Engineer: The target is an OmpA-like domain-containing protein from Burkholderiaceae, possibly just one domain of it: MSKRRNFLSSVVAVALAISGCLYGSASACTIGEEAQAHLPFNTTTLSNVDRLAIADIVIEAKRWPDVQIQAVVIAGAYIGERNVDRLKEARAENVKAYLQQLGIKSENILIDKKTFTDEMVVKRPDGTFCIRQVVVELTPICKGSCAWLCDDPRVTPHSRAIK

The starting minibinder is: MSIRINLVVLRDDDSLATYENDPDVTVYPIDDDGYFRFEYDGEEYSVKYDGSNKVFKIDGVTFIFIFFDD

Analyst: Every structure and binding effect here comes from computed models of the complex, and none is measured.

Engineer: The first step changes the binder's Phe65 to Asp and Ile66 to Trp. Phe65 grazes target Arg51, while Ile66 rests against target Asn48, Arg51 and Leu52. What happens?

Analyst: Computed binding goes down sharply, and no reliable docking arrangement emerges. Tryptophan may be too bulky there, or aspartate may unsettle the binder's strand, but the effects can't be separated.

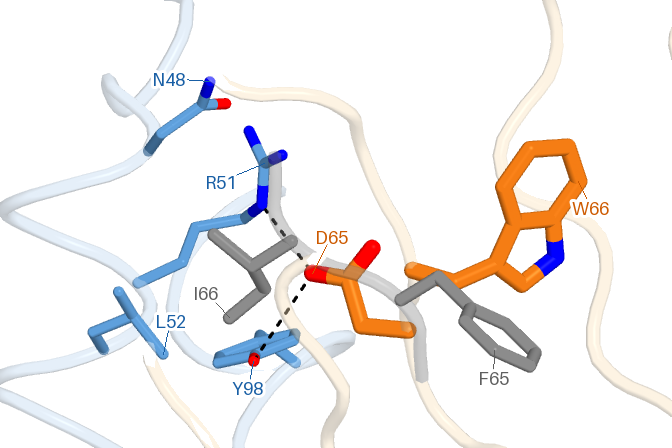
Binder Ile66 to Trp and Phe65 to Asp near target Asn48, Arg51, Leu52 and Tyr98, with old side chains gray, new ones orange and target residues blue. Only one of the repeated predictions is pictured each time, with dashes for its possible hydrogen bonds; the text counts only contacts that most of the models share.

Engineer: What about binder Leu16 to Phe, Ile66 to Ala and Phe68 to Glu? Leu16 nestles among target Val58, Ile59, Lys62 and Leu102. Ile66 and Phe68 both touch target Asn48 and Leu52.

Analyst: Predicted binding is far weaker, again without a dependable placement. Phenylalanine may crowd its site while alanine leaves a gap. The parent sequence, our best so far, remains the starting one.

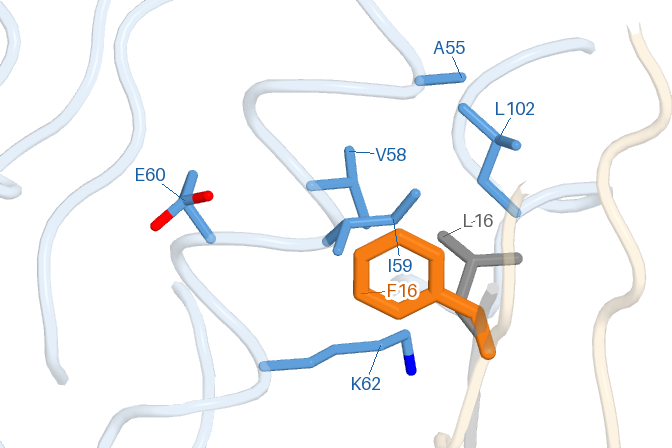
Binder Leu16 to Phe, overlaid on the earlier pose, near target Val58, Ile59, Lys62 and Leu102.

Engineer: Next come binder Leu10 to Asn and Ala17 to Arg. Leu10 lies against target Leu102 and Gly103, and Ala17 just brushes target Ile59.

Analyst: That is expected to hurt badly. Asn10 hydrogen-bonds to the backbone of target Gln101 but gives up leucine's packing, and Arg17 still only brushes Ile59. The polar bond probably can't replace the nonpolar contact, though other contacts rearrange too.

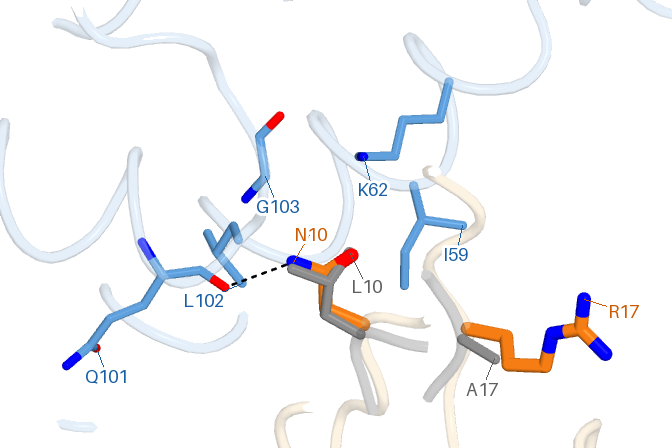
Binder Leu10 to Asn and Ala17 to Arg near target Ile59, Gln101, Leu102 and Gly103.

Engineer: And binder Arg11 to Asp, Ala17 to Ser and Glu20 to Arg? Only Ala17 makes even slight contact, with target Ile59.

Analyst: This is a much poorer predicted binder. The pose shifts, Arg20 lies against target Leu52, and binder Asp14 loses its salt bridge and backbone hydrogen bond to target Lys62. Those losses may matter, but the contacts don't show which substitution causes them.

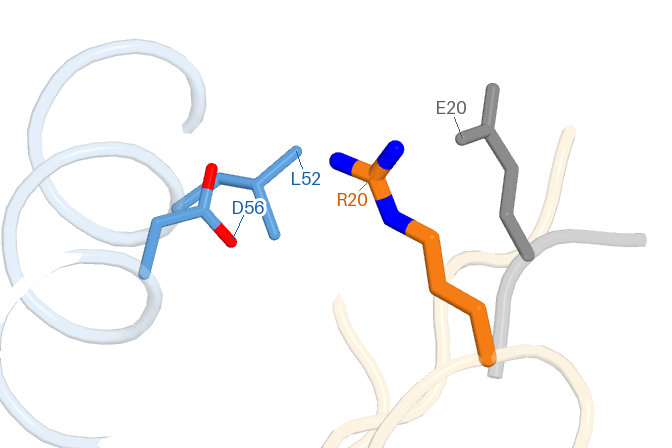
Binder Glu20 to Arg near target Leu52 and Asp56.

Engineer: Suppose binder Ile66 goes to Thr and Phe68 to His. Both sit on target Asn48 and Leu52, with Ile66 also reaching Arg51 and Phe68 reaching Val49.

Analyst: Computed binding falls a long way, and the binder's position becomes uncertain. Threonine is branched like isoleucine but smaller and more polar, so it may cover target Leu52 poorly. Histidine could contribute too.

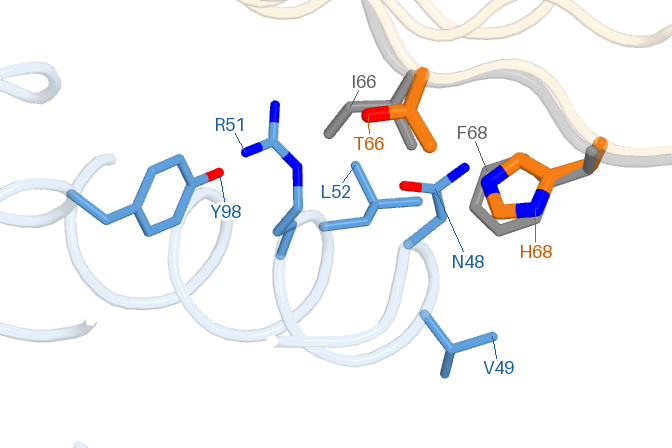
Binder Ile66 to Thr and Phe68 to His, superimposed on the earlier pose, near target Asn48, Val49, Arg51 and Leu52.

Engineer: How does binder Phe68 to His fare alongside Phe67 to Met? Phe67 makes a backbone hydrogen bond to target Asn48.

Analyst: Predicted binding is much weaker. Met67 keeps that bond, which needs no particular side chain, but the pose moves and His68 touches only target Asn48. Losing contact with target Val49 and Leu52 may be part of the cost.

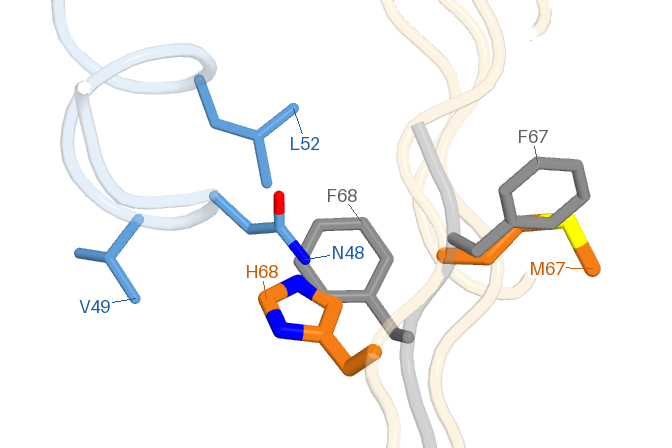
Binder Phe68 to His and Phe67 to Met near target Asn48, Val49 and Leu52.

Engineer: Now take binder Val55 to Leu and Phe67 to Leu. Val55 leans on target Gln101, and Phe67 has its bond to target Asn48.

Analyst: The pair is expected to hurt. The binder docks differently, with Leu55 on target Leu52 and Ile59 and a backbone hydrogen bond from Leu67 to target Lys62. Even conservative substitutions seem able to unseat the original arrangement.

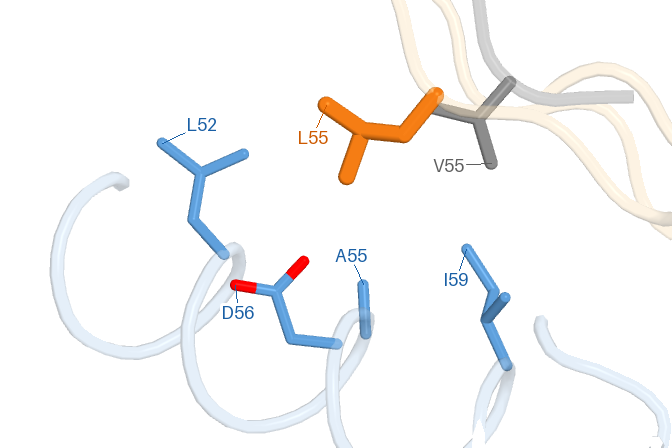
Binder Val55 to Leu, with the old binder overlaid on the new pose, near target Leu52, Ala55, Asp56 and Ile59.

Engineer: What about binder Ala17 to Ser and Glu20 to Arg, leaving Arg11 alone? Ala17 grazes target Ile59, and Glu20 has no lasting contact.

Analyst: Computed binding goes up, and this becomes the parent sequence. Ser17 still grazes Ile59, while Arg20 forms a salt bridge with target Asp56. Replacing a like charge with an opposite one plausibly helps, although serine's share is unknown. The comparison also implicates binder Arg11 to Asp in the earlier drop, even though that position lacks steady target contact.

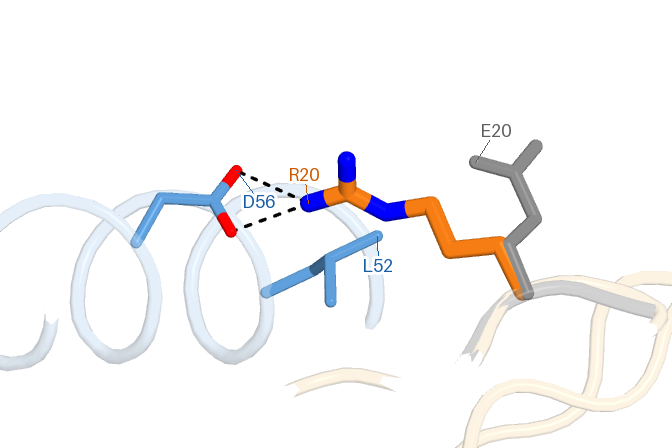
Binder Glu20 to Arg beside target Leu52 and Asp56.

Engineer: From that parent sequence, take binder Leu10 to Tyr and Val55 to His. Leu10 covers target Leu102 and Gly103, and Val55 meets target Gln101.

Analyst: The result is a far poorer predicted binder. Tyr10 keeps the same partners, and His55 even adds a hydrogen bond to Gln101, while binder Phe68 leaves target Asn48. The contacts don't readily explain so large a drop, though the rings may fit less well than compact aliphatic side chains.

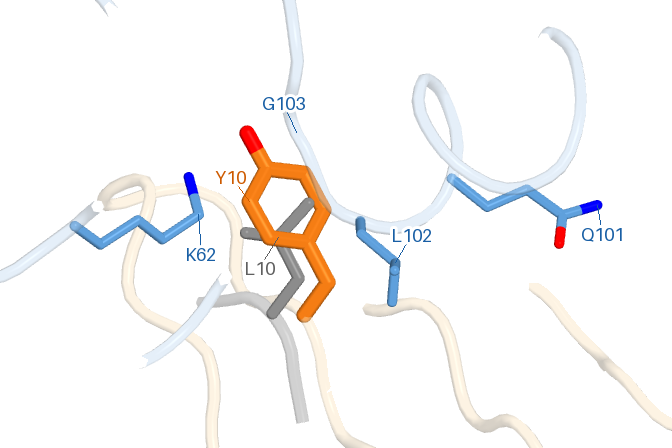
Binder Leu10 to Tyr near target Lys62, Gln101, Leu102 and Gly103.

Engineer: And binder Asn6 to Gln with Arg20 to Lys? Asn6 touches target Leu52, and Arg20 pairs with target Asp56.

Analyst: Computed binding goes down steeply. Gln6 still touches Leu52, but Lys20 finds no steady partner. Positive charge alone may not suffice, since arginine reaches farther and offers a broad hydrogen-bonding group. The longer Gln6 could also be responsible.

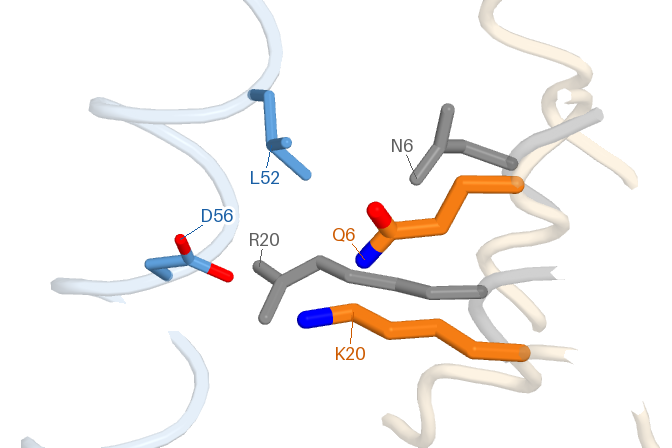
Binder Asn6 to Gln and Arg20 to Lys near target Leu52 and Asp56.

Engineer: Consider binder Thr18 to Ile and Phe63 to Tyr. Thr18 now only skims target Leu52, Asp56 and Ile59, while Phe63 has no regular contact.

Analyst: Predicted binding is stronger, so both substitutions enter the parent sequence. Ile18 settles against target Ala55, Asp56 and Ile59, and binder Ile64 gains contact with target Gln101. Tyr63 remains without a partner. Better nonpolar coverage of the target helix by Ile18 is a likely explanation, though it isn't isolated.

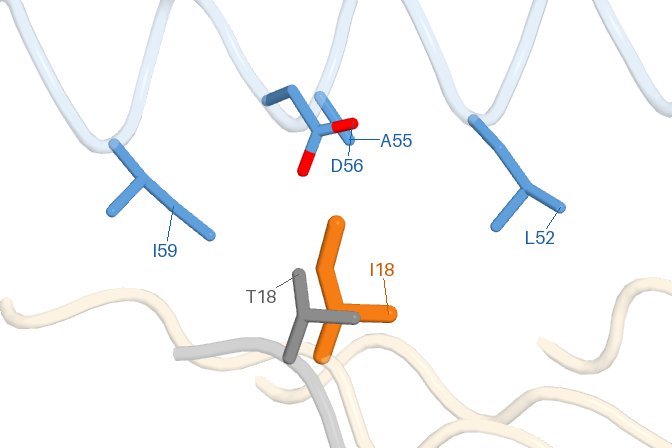
Binder Thr18 to Ile near target Leu52, Ala55, Asp56 and Ile59.

Engineer: What follows from binder Leu16 to Phe with Phe65 to Arg? Leu16 sits among target Val58, Ile59, Lys62 and Leu102, and Phe65 lightly touches target Arg51.

Analyst: They are expected to hurt greatly, and no trustworthy pose appears. That has happened with both Phe16 variants, which suggests the site is too tight for a ring. Arg65 might also repel target Arg51.

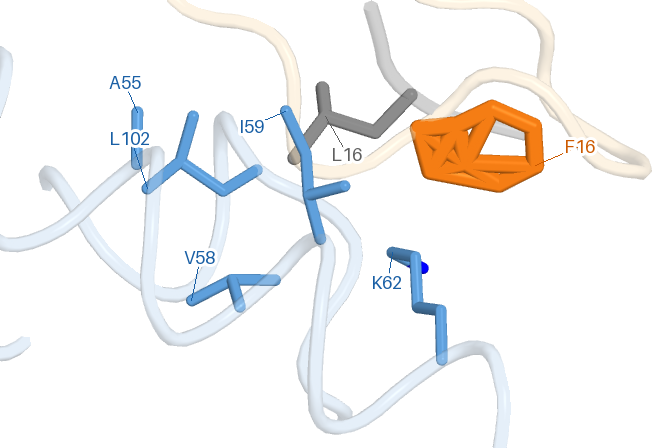
Binder Leu16 to Phe, placed on the earlier pose, near target Ala55, Val58, Ile59, Lys62 and Leu102.

Engineer: Then there is binder Ile18 to Val with Asp70 to Arg. Ile18 contacts target Ala55, Asp56 and Ile59. Asp70, at the binder's tail, has no steady partner.

Analyst: Computed binding goes down. Val18 retains only Ile59, and Arg70 makes no lasting contact. The shorter valine probably covers less of the helix, though the charge reversal may matter too.

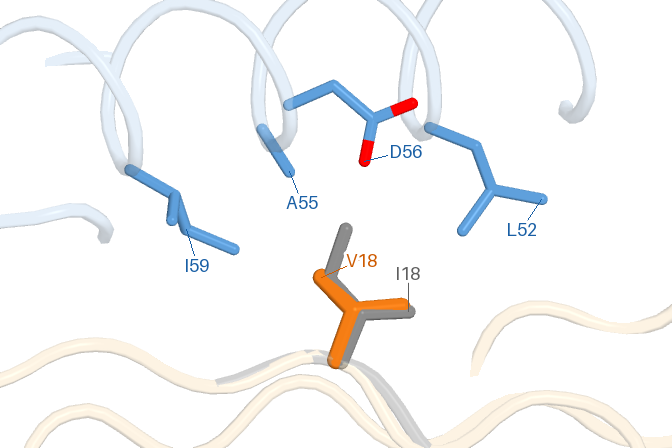
Binder Ile18 to Val near target Leu52, Ala55, Asp56 and Ile59.

Engineer: How about binder Leu16 to Ile and Phe65 to Glu? Leu16 fills the site around target Val58 and Leu102, and Phe65 grazes target Arg51.

Analyst: Predicted binding is far weaker. Ile16 keeps leucine's partners, and Glu65 gains a salt bridge to target Arg51 and hydrogen bonds to target Tyr98 and Gln101. But the pose shifts, separating binder Leu10, Val55 and Ile64 from target Gly103, Gln101 and Tyr98, respectively. The new polar bonds apparently don't make up for the disturbed packing.

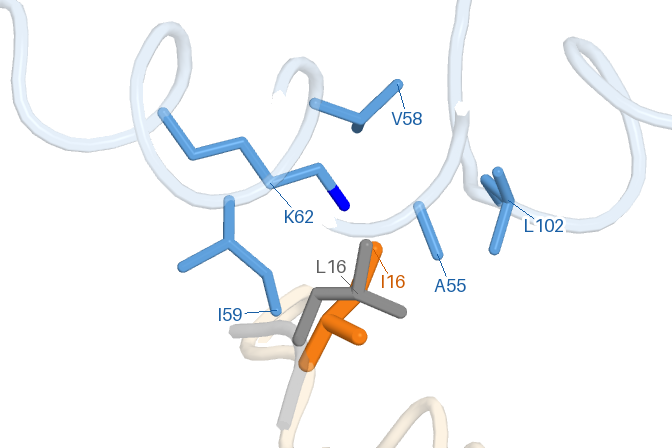
Binder Leu16 to Ile near target Ala55, Val58, Ile59, Lys62 and Leu102.

Engineer: Next are binder Tyr40 to Phe, Lys54 to Tyr and Phe68 to Glu. In the current parent sequence, none of them touches the target consistently.

Analyst: This is a better predicted binder, and all three carry forward. Glu68 rests on target Leu52, while Phe40 and Tyr54 have no steady contact. Binder Ile18 loses target Ala55 and Asp56, and binder Ile64 loses target Gln101, so the contacts don't explain the gain well. It does show that Glu68, part of an earlier drop, can be tolerated in this setting.

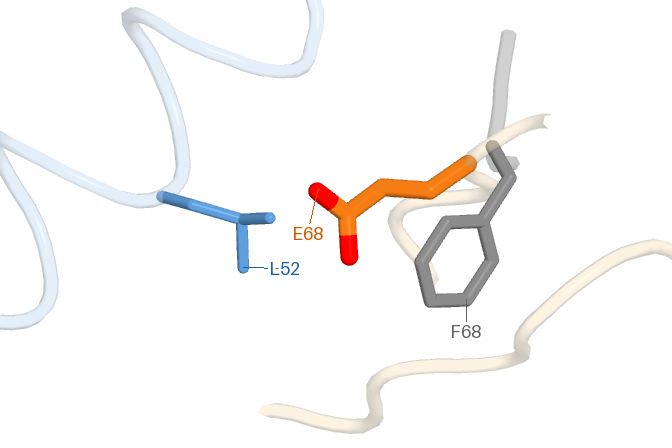
Binder Phe68 to Glu beside target Leu52.

Engineer: And binder Ile18 to Tyr with Ile64 to Gln? Ile18 lies on target Ile59, and Ile64 on target Tyr98.

Analyst: Computed binding drops heavily. Tyr18 spreads across target Leu52, Asp56 and Ile59, while Gln64 stays against target Tyr98 and hydrogen-bonds to it and to Gln101. Despite those additions, tyrosine may be too bulky, or glutamine may pay too much to shed its water.

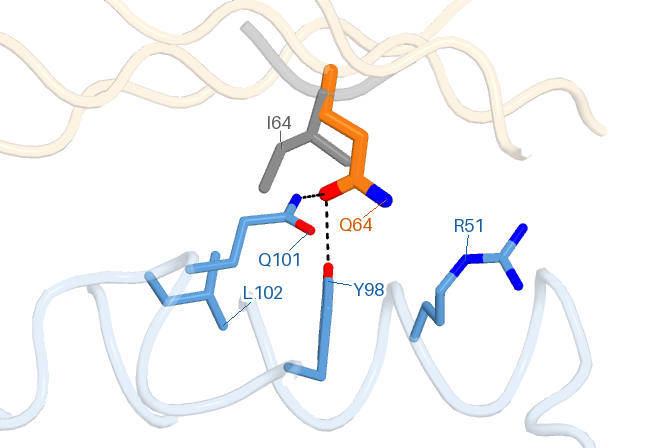
Binder Ile64 to Gln near target Arg51, Tyr98, Gln101 and Leu102.

Engineer: Which design comes out best overall?

Analyst: The parent sequence carrying Ala17 to Ser, Thr18 to Ile, Glu20 to Arg, Tyr40 to Phe, Lys54 to Tyr, Phe63 to Tyr and Phe68 to Glu. Its predicted binding is far stronger than the start's, and its interface is confidently modelled: MSIRINLVVLRDDDSLSIYRNDPDVTVYPIDDDGYFRFEFDGEEYSVKYDGSNYVFKIDGVTYIFIFEDD

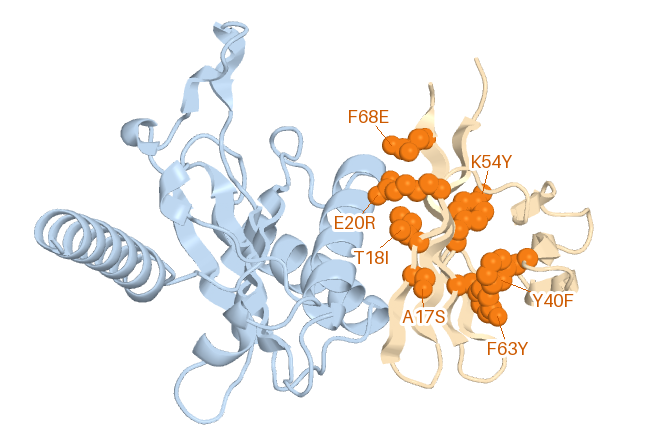
The whole final complex, with the target pale blue, the binder pale orange and side chains that differ from the start as orange spheres.

Engineer: So what does this target want from a binder?

Analyst: The predictions favor aliphatic side chains on the binder's strands, laid against the target's helices. Leu16 fits among target Val58, Ile59, Lys62 and Leu102, and Ile66 against target Asn48, Arg51 and Leu52. Around them, binder Leu10 covers target Leu102 and Gly103, Ile18 covers target Ile59, Val55 meets target Gln101, and Ile64 meets target Tyr98. Binder Asn6 and Glu68 also touch target Leu52.

Specific polar contacts complete the modelled interface. Binder Arg20 pairs with target Asp56, binder Asp14 pairs with target Lys62, and backbone hydrogen bonds link binder Phe67 to target Asn48 and binder Asn53 to target Arg51.

The predictions argue against rings at binder positions 10, 16, 18 and 66, shrinking positions 18 or 66, lysine at 20, aspartate at 11 and charges at 65. They also discourage trading nonpolar packing for extra hydrogen bonds. Because the substitutions come in groups, most of these preferences are inferences about individual positions.